Target, a cyclophilin-like domain-containing protein from Candidatus Lokiarchaeota: MLEVIKIKRVNFDISLPIKGMQKGKKYKVELNDDATFLEALAMVDKQELENPQGSLFPINEGYIHNYLQLFVNLEDNYIYDDVGIYAYGPDENGLMRKFNPIRDNVEFNVYPDSVIQLQPDVGC

Starting antibody Fv, with VH and VL each numbered sequentially: VH: QVQLVQSGAEVKKPGASVKVSCKASGYTFTSYWIHWVRQAPGQGLEWMGWINPKDGITNYAQKVQGRVTMTADTSTSTAYMDLRSLRSDDTAVYYCARLSKKRNGSVWGQGTTVTVSS VL: DIVMTQTPLSLSVTPGQPASISCKSSQSLVTLTGANRLQWYLQKPGQPPQLLIYERSVRYSGVPDRFSGSGSGTDFTLKISRVEAEDVGIYYCMQDLLGTYTFGQGTKVEIK

Folding the sequences together gives this model.
């Protein structure tokens, strides 16, 4: 029996207060269909580390090593309180609608073709 | 009820090794890191390292790198800290702890006194 | 390695008076997202340490509101607005940036 491996695409838009990142940097990642937010963000880290134009990771002395450590407390599996996260994806009619990330459990499922925005929390 | 229970006090000679156990109960052992922190008599806290029991990944403090091994046995929900080539300045109370800030995560073991004397 | 330096190392306080403890780090503890990776612990006599404050200013569950944390970057302060007899012990700051942990030397708080 042939086993079919399902793949989903997830989009990230990541903003940081550093040169070239204030308007956001976009990533597209391909993942197993059951992949979580944590796994999706880890794939973004991998793409950035392997960037042939040079990785953003270790830009200066105060810069930490990757997006996972910047946005996620890996010990407690939560998104830091000072991080804005916004997520939306297509419904059955293809219309983009907002869904709520589970900030206190970063192993939440992410929908195919979703867009996840990560940025410093800028308030209202 | 979340609990970390450590093995008993140990007296060792310089050059020996010590292995301290930390048995966890009341929670899913693989969901939380275990830290080891020591405190020499009359001194402050010194972080030694952590282990993630889920995957066995560790990170050690520079001062003990090369002399310490941290392991976790998920079948018994027990973490271990093995410190080798003991010196008199390794005399301390050794704590295992969850240092997490959420998920009711700040829990310390009762401590294990290790005395290193000739 | 990040070095954490506390001042003072010892503090004698009249009950009901405020107390303030400084903690300085050898490098910034503020991430690019604005998070401050700085915690405060209290070790009461004969007890293991207990968490008071995490992420600079967030009180841990059950911690009285007379404890507050402030600061940013490399300079941090723990304040006790009115010291009580039960607040005696050794206070530690601790950083958790980048998966490594470092405690300050501790500040012993005593009642006059």
């Amino acid at each position: 029996m042939l086993e079919v491996i399902k793949i989903k695409r997830v989009n990230f838009d990541i903003s940081l207060p550093i040169k070239g990142m204030q308007k956001g940097k976009k990533y597209k990642v391909e993942l197993n269909d059951d992949a979580t937010f944590l796994e999706a963000l880890a794939m973004v880290d991998k793409q950035e580390l392997e960037n042939p134009q040079g990785s953003l990771f270790p830009i200066n002395e105060g810069y930490i090593h990757n997006y996972l450590q910047l946005f996620v407390n890996l010990e407690d599996n939560y998104i830091y309180d000072d991080v804005g996260i916004y997520a939306y994806g297509p419904d059955e009619n293809g219309l983009m609608r907002k869904f709520n990330p589970i900030r206190d459990n970063v192993e939440f499922n992410v929908y195919p073709d979703s867009v996840i925005q990560l940025q410093p929390d800028v308030g209202c | 009820q979340v609990q970390l229970v450590q093995s008993g006090a140990e007296v060792k000679k310089p050059g020996a090794s010590v292995k301290v156990s930390c048995k966890a109960s009341g929670y899913t052992f693989t969901s939380y890191w275990i830290h080891w922190v020591r405190q020499a008599p009359g001194q402050g806290l010194e972080w030694m390292g952590w282990i993630n029991p889920k995957d066995g990944i560790t990170n050690y403090a520079q001062k003990v790198q090369g002399r310490v091994t941290m392991t976790a046995d998920t079948s018994t929900s027990t973490a271990y800290m093995d410190l080798r080539s003991l010196r008199s300045d390794d005399t301390a109370v050794y704590y295992c702890a969850r240092l997490s800030k959420k998920r009711n995560g700040s829990v310390w073991g009762q401590g294990t006194t290790v005395t290193v004397s000739s | 390695d990040i070095v954490m330096t506390q001042t003072p190392l010892s503090l004698s306080v009249t009950p009901g008076q405020p107390a303030s403890i400084s903690c300085k780090s050898s490098q910034s503890l503020v991430t690019l997202t604005g998070a401050n990776r700085l915690q405060w612990y209290l070790q009461k006599p004969g007890q293991p340490p207990q968490l008071l404050i995490y992420e600079r200013s967030v009180r841990y569950s059950g911690v009285p509101d007379r404890f507050s944390g402030s600061g940013s970057g490399t300079d941090f302060t723990l304040k006790i607005s009115r010291v009580e007899a039960e607040d005696v012990g050794i206070y530690y700051c601790m950083q958790d940036l980048l998966g490594t942990y470092t405690f300050g030397q501790g500040t012993k708080v005593e009642i006059k």

All structures and binding changes here are computed predictions, not measurements.

## Design 1: VL Leu32Trp

Q: Say we engineer VL Leu32Trp into the starting design, our first parent. Gain, loss, or no real change in predicted binding?

A: Loss. In CDR-L1, Leu32 rests against target Leu16, Ile18, Tyr63 and Leu70. Tryptophan keeps Ile18 and Leu70 but trades the others for Phe57 and Pro58. Elsewhere, VH Lys102 loses its salt bridge to target Asp104, and VL Leu98 leaves target Ile64. The large ring probably fits this hydrophobic patch less well. The parent stays.

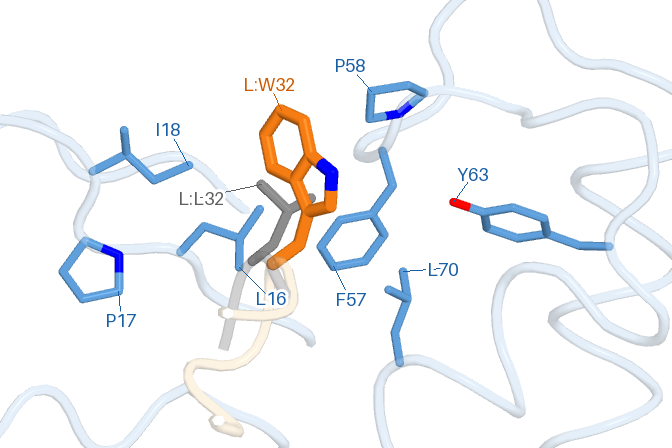
VL Leu32Trp, with the old side chain gray, the new one orange, and target residues including Leu16, Ile18, Phe57 and Leu70 blue. Here and below, any dashes link polar atoms that lie close in one sampled model; the text follows the consensus of the predictions, so the two can differ.

## Design 2: VH Leu99Asn/VL Arg37Ile

Q: Were the binder to carry VH Leu99Asn/VL Arg37Ile, how would it fare relative to the parent?

A: Far worse, by prediction. In the parent, VH Leu99 in CDR-H3 only grazes target Glu75, while VL Arg37 in CDR-L1 lies against target Tyr80 and hydrogen-bonds to it and to the Gln69 backbone. Isoleucine's side chain cannot make those bonds. However, the variant cannot be placed reliably on the target, and the effects of the two mutations cannot be separated. Neither is kept.

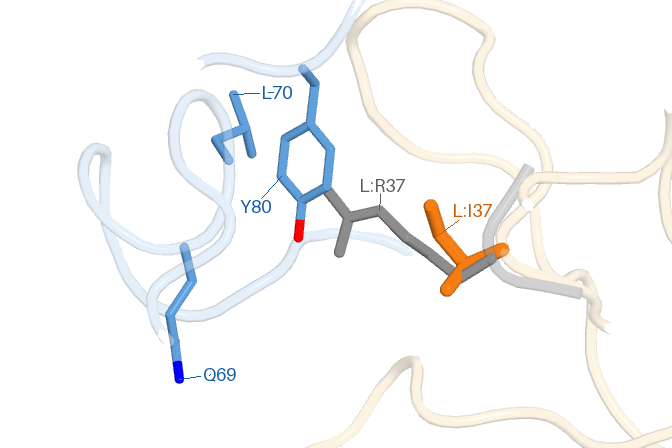
VL Arg37Ile, overlaid on the parent's pose, with target Gln69, Leu70 and Tyr80.

## Design 3: VH Leu99Thr

Q: Does VH Leu99Thr make this a weaker binder of the target?

A: Yes, it is predicted to be much weaker. No dependable bound arrangement emerges, and leucine's marginal contact with target Glu75 does not explain so large a loss. VH Leu99 may support the shape of CDR-H3 in a way that smaller, more polar residues cannot. Leucine stays.

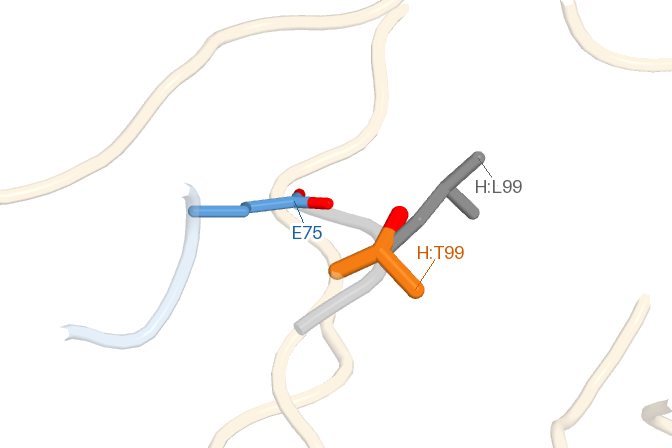
VH Leu99Thr, overlaid on the parent's pose, with target Glu75.

## Design 4: VL Gly99Leu

Q: Is predicted binding better after VL Gly99Leu, or not?

A: Better, yes. Glycine at this CDR-L3 position makes no consistent contact, whereas leucine settles against target Gln69 and Leu74. The gain plausibly comes from filling unused space with a medium-sized hydrophobic side chain. This design becomes the parent.

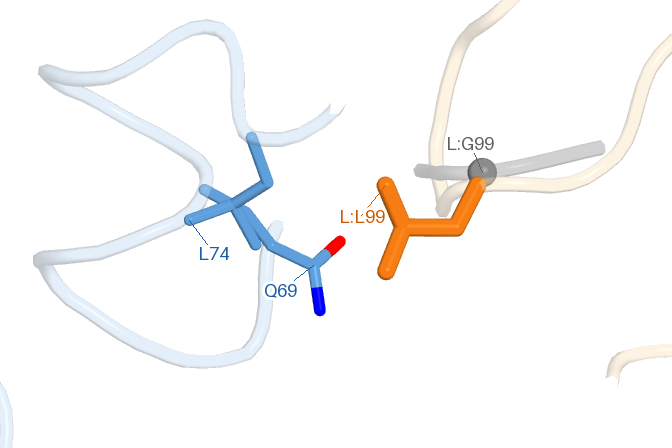
VL Gly99Leu with target Gln69 and Leu74.

## Design 5: VL Glu55Leu

Q: If VL Glu55Leu goes into the binder, is the modelled complex more or less stable?

A: Less stable. Glu55 in CDR-L2 hydrogen-bonds to target Tyr78 and leans on Tyr80, although it sits near the similarly charged Asp81 and Asp82. Leucine removes that charge but retains only the Tyr80 contact. CDR-H3 changes too: VH Lys101 loses a salt bridge to target Glu75, and VH Lys102 exchanges target Tyr78 and Asp104 for Asp76. The polar network around Tyr78 seems to be worth more than relief from repulsion. Glutamate stays.

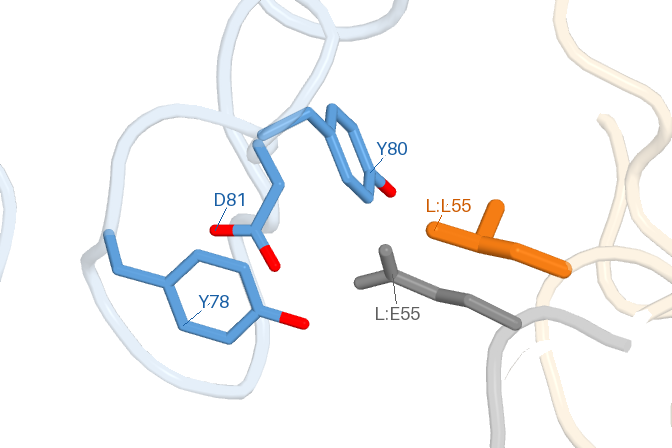
VL Glu55Leu with target Tyr78, Tyr80 and Asp81.

## Design 6: VL Leu99Tyr

Q: Up, down, or flat: how does VL Leu99Tyr affect predicted binding?

A: Down, sharply. Tyrosine keeps leucine's contacts with target Gln69 and Leu74, reaches Asn73, and hydrogen-bonds to Tyr80 and the backbone of Val72 and Leu74. VH Lys102 also gains contact with target Asp76, and VL Thr33 bonds to the target Leu70 backbone. Yet VH Lys101 loses its salt bridge to target Glu75, and VH Lys102 parts from target Tyr78 and Asp104. Accommodating the ring may cost more in CDR-H3 than the new contacts repay. The parent stays.

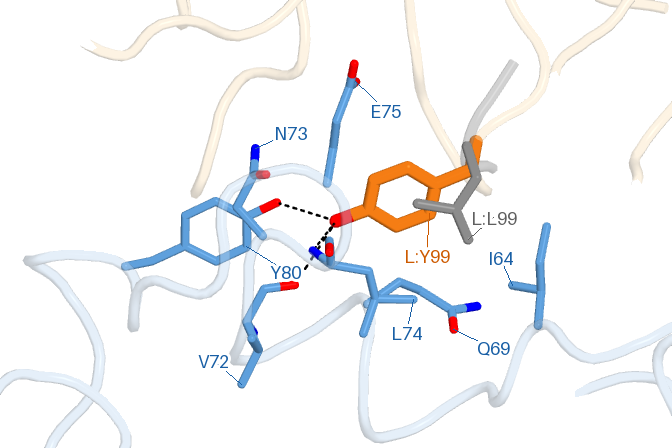
VL Leu99Tyr with target residues including Gln69, Val72, Asn73, Leu74 and Tyr80.

## Design 7: VH Lys101Leu

Q: Say we introduce VH Lys101Leu. Gain, loss, or no real change in binding?

A: A large predicted loss. In the parent's CDR-H3, Lys101 forms a salt bridge with target Glu75, and its backbone hydrogen-bonds to Asp76. The leucine variant's placement is too uncertain to show new contacts, but a hydrophobic side chain is probably a poor match for this acidic stretch. Lysine stays.

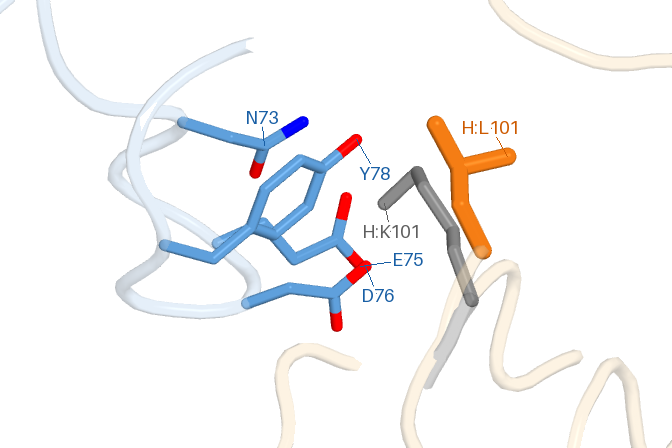
VH Lys101Leu with target Asn73, Glu75, Asp76 and Tyr78.

## Design 8: VH Lys102Arg/VL Leu99Gly

Q: Were the binder to carry VH Lys102Arg/VL Leu99Gly, how would it compare with the parent?

A: It is expected to bind worse. In CDR-H3, arginine preserves lysine's contact with target Tyr78 and its salt bridge to Asp81, but not the one to Asp104. Glycine at VL 99 gives up target Leu74 and only brushes Gln69. Meanwhile, VL Ala35 meets target Tyr80 and VL Thr31 leaves target Ile64. A cost from removing the leucine would agree with Design 4, though arginine's share is unknown. The pair is set aside.

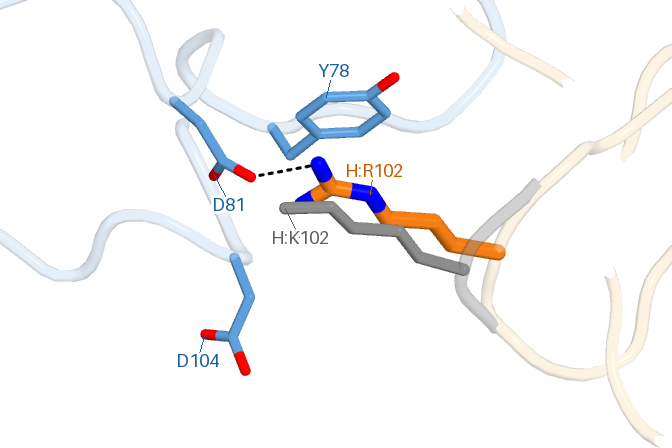
VH Lys102Arg with target Tyr78, Asp81 and Asp104.

## Design 9: VL Leu98Phe

Q: Does VL Leu98Phe weaken binding to the target?

A: No, predicted binding is about the same. Leu98 in CDR-L3 touches target Ile64, and phenylalanine extends that contact to Tyr63 and His65. The site appears to have room for a ring without rewarding it. The parent keeps leucine.

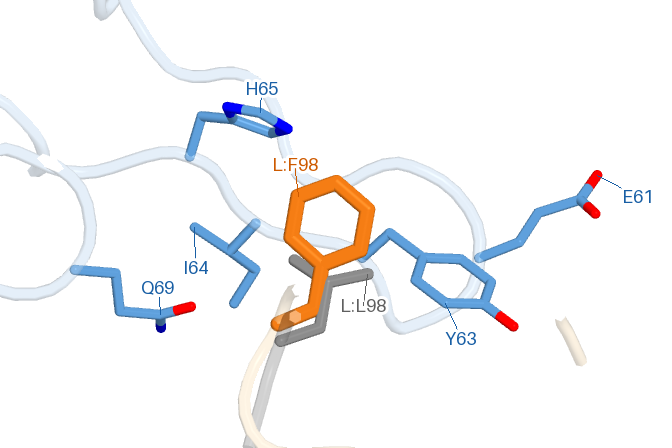
VL Leu98Phe with target residues including Tyr63, Ile64 and His65.

## Design 10: VH Lys102Arg/VL Thr33Val

Q: Is binding better after VH Lys102Arg/VL Thr33Val, or not?

A: Better, in the prediction. In CDR-L1, valine keeps threonine's contacts with target Leu70, Phe71 and Val83 and adds Pro120. VH Arg102 again holds target Tyr78 and Asp81 without Asp104. VL Ala35 gains contact with target Tyr80, while VL Arg37 loses its bond to the target Gln69 backbone. Replacing threonine's hydroxyl with a methyl plausibly suits the nonpolar pocket, but neither mutation is tested alone, so the credit belongs to the pair. Both enter the new parent.

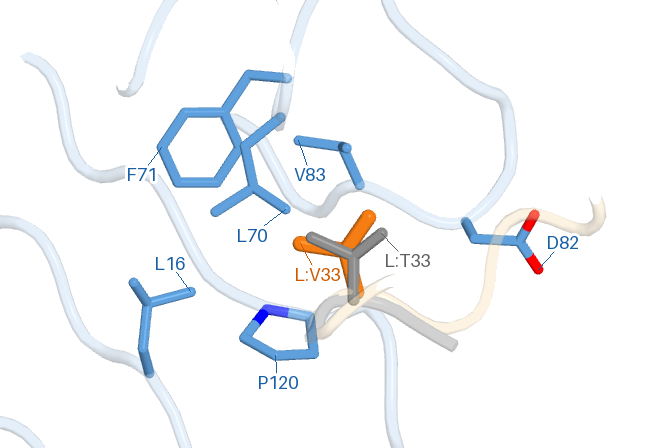
VL Thr33Val with target residues including Leu70, Phe71, Val83 and Pro120.

## Design 11: VL Gly34Leu

Q: If VL Gly34Leu goes into the binder, is the complex more or less stable?

A: Far less stable, as modelled. Gly34 in CDR-L1 scarcely reaches target Asp82, and the variant has no trustworthy placement, so contacts offer little explanation. The loop may need glycine's backbone flexibility, or may lack room for a side chain. Glycine stays.

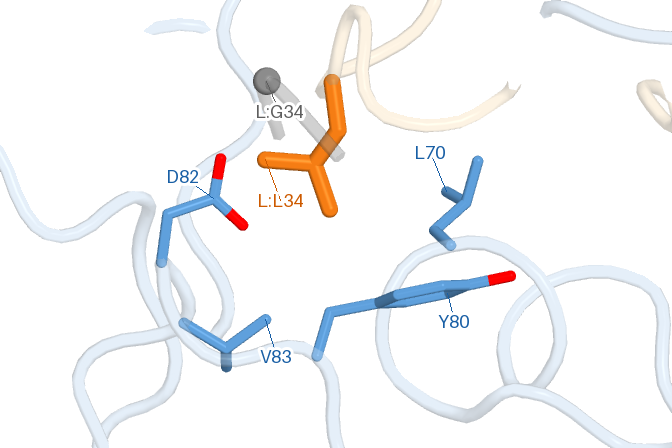
VL Gly34Leu with target Leu70, Tyr80, Asp82 and Val83.

## Design 12: VL Arg37Trp

Q: Up, down, or flat: where does VL Arg37Trp take predicted binding?

A: Far down. The parent's Arg37 lies against target Tyr80 and hydrogen-bonds to it. With tryptophan, it is unclear how the binder sits. A long, flexible hydrogen-bond donor seems to matter here, which would also fit the result with isoleucine in Design 2. Arginine stays.

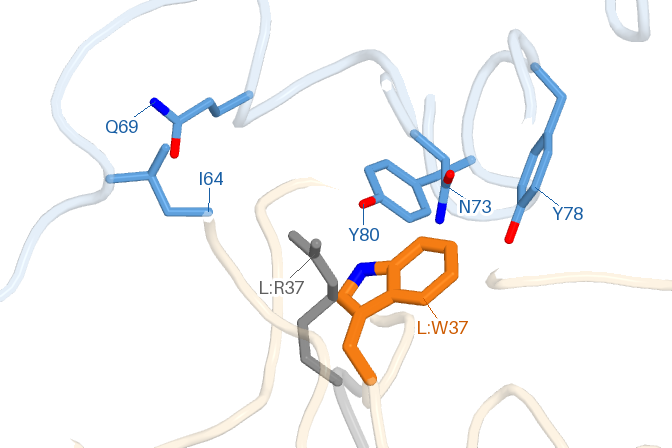
VL Arg37Trp, overlaid on the parent's pose, with target residues including Gln69, Tyr78 and Tyr80.

## Design 13: VH Arg102Tyr/VL Tyr101His

Q: Say we build in VH Arg102Tyr/VL Tyr101His. Gain, loss, or no real change?

A: A large loss in computed binding. Tyrosine at VH 102 gives up arginine's packing with target Tyr78 and salt bridge to Asp81, and merely skims Asp76 and Asp104. In CDR-L3, VL Tyr101 hydrogen-bonds to target Glu75, whereas histidine finds no lasting partner. The binder also shifts, with VL Glu55 losing its packing against target Tyr78 and Tyr80, and VL Leu99 leaving target Gln69. Either mutation or both could be responsible, and neither is kept.

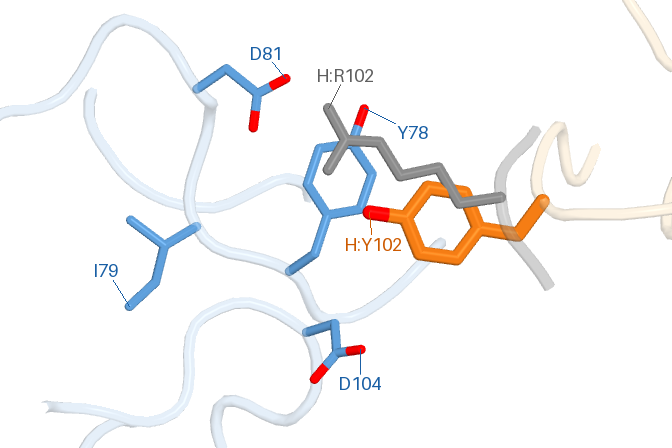
VH Arg102Tyr with target Tyr78, Ile79, Asp81 and Asp104.

## Design 14: VL Ala35Asn

Q: Were the binder to carry VL Ala35Asn, how would it fare relative to the parent?

A: It is predicted to bind better. Ala35 in CDR-L1 touches target Tyr80. Asparagine keeps that contact and also rests against Asp82, hydrogen-bonding to it. Nearby, VL Arg37 gains bonds to the backbone of target Gln69 and Leu70, although VH Lys101 loses its salt bridge to target Glu75. A small amide appears to suit this spot between a ring and a carboxylate. The mutation is kept.

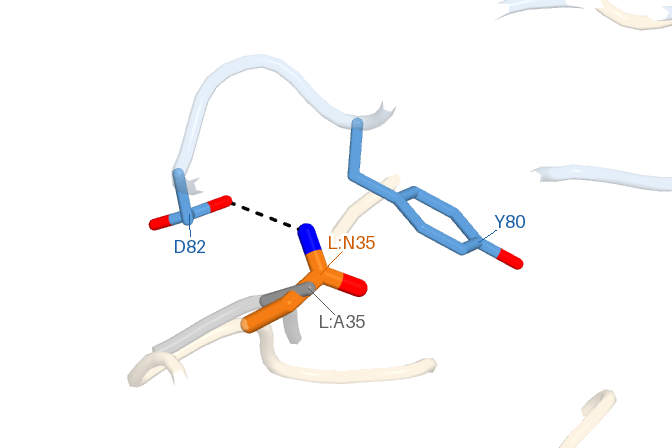
VL Ala35Asn with target Tyr80 and Asp82.

## What this target wants

Design 14 is the best overall, with predicted binding far better than the start and a confidently modelled interface. It carries VH Lys102Arg and VL Thr33Val/Ala35Asn/Gly99Leu.

Final sequence: VH: QVQLVQSGAEVKKPGASVKVSCKASGYTFTSYWIHWVRQAPGQGLEWMGWINPKDGITNYAQKVQGRVTMTADTSTSTAYMDLRSLRSDDTAVYYCARLSKRRNGSVWGQGTTVTVSS VL: DIVMTQTPLSLSVTPGQPASISCKSSQSLVTLVGNNRLQWYLQKPGQPPQLLIYERSVRYSGVPDRFSGSGSGTDFTLKISRVEAEDVGIYYCMQDLLLTYTFGQGTKVEIK

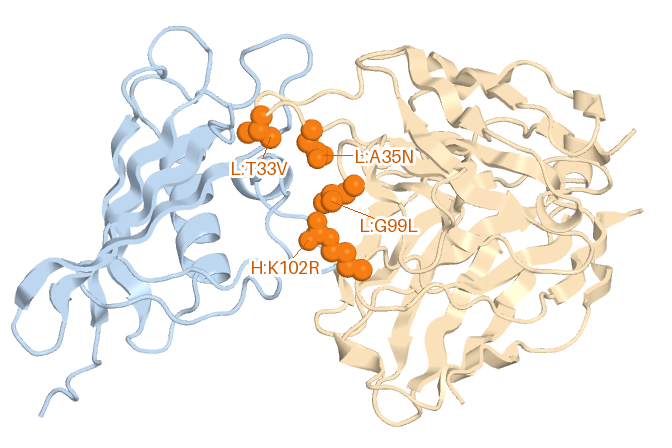
The final complex, with the target pale blue, the binder pale orange, and side chains that differ from the start as orange spheres.

On the target's hydrophobic patches, the predictions favor moderately sized aliphatic side chains: VL Leu32 against target Leu16, Ile18 and Tyr63, and VL Leu99 against target Leu74 and neighboring Gln69. VL Val33, favored as part of a pair, sits among target Leu70, Phe71, Val83 and Pro120. VL 98, beside target Ile64, accepts leucine or phenylalanine.

At the acidic surface, they favor positive charges and hydrogen-bond donors. VH Arg102 pairs with target Asp81 and, in the final design, Asp104. VH Arg103 pairs with target Asp76, and VH Lys54 with target Glu107. VH His35 and VL Tyr101 bond to target Glu75, with VH Trp33 packed alongside. Around target Tyr78, Tyr80 and Asp82, the preference is for polar residues that both pack and hydrogen-bond, as VL Glu55, Arg37 and Asn35 do.

The predictions argue against large rings at VL 32, 37 and 99, and against leucine in place of VH Lys101 or VL Glu55. They also favor keeping VH Leu99 and VL Gly34, even though both make little direct contact with the target.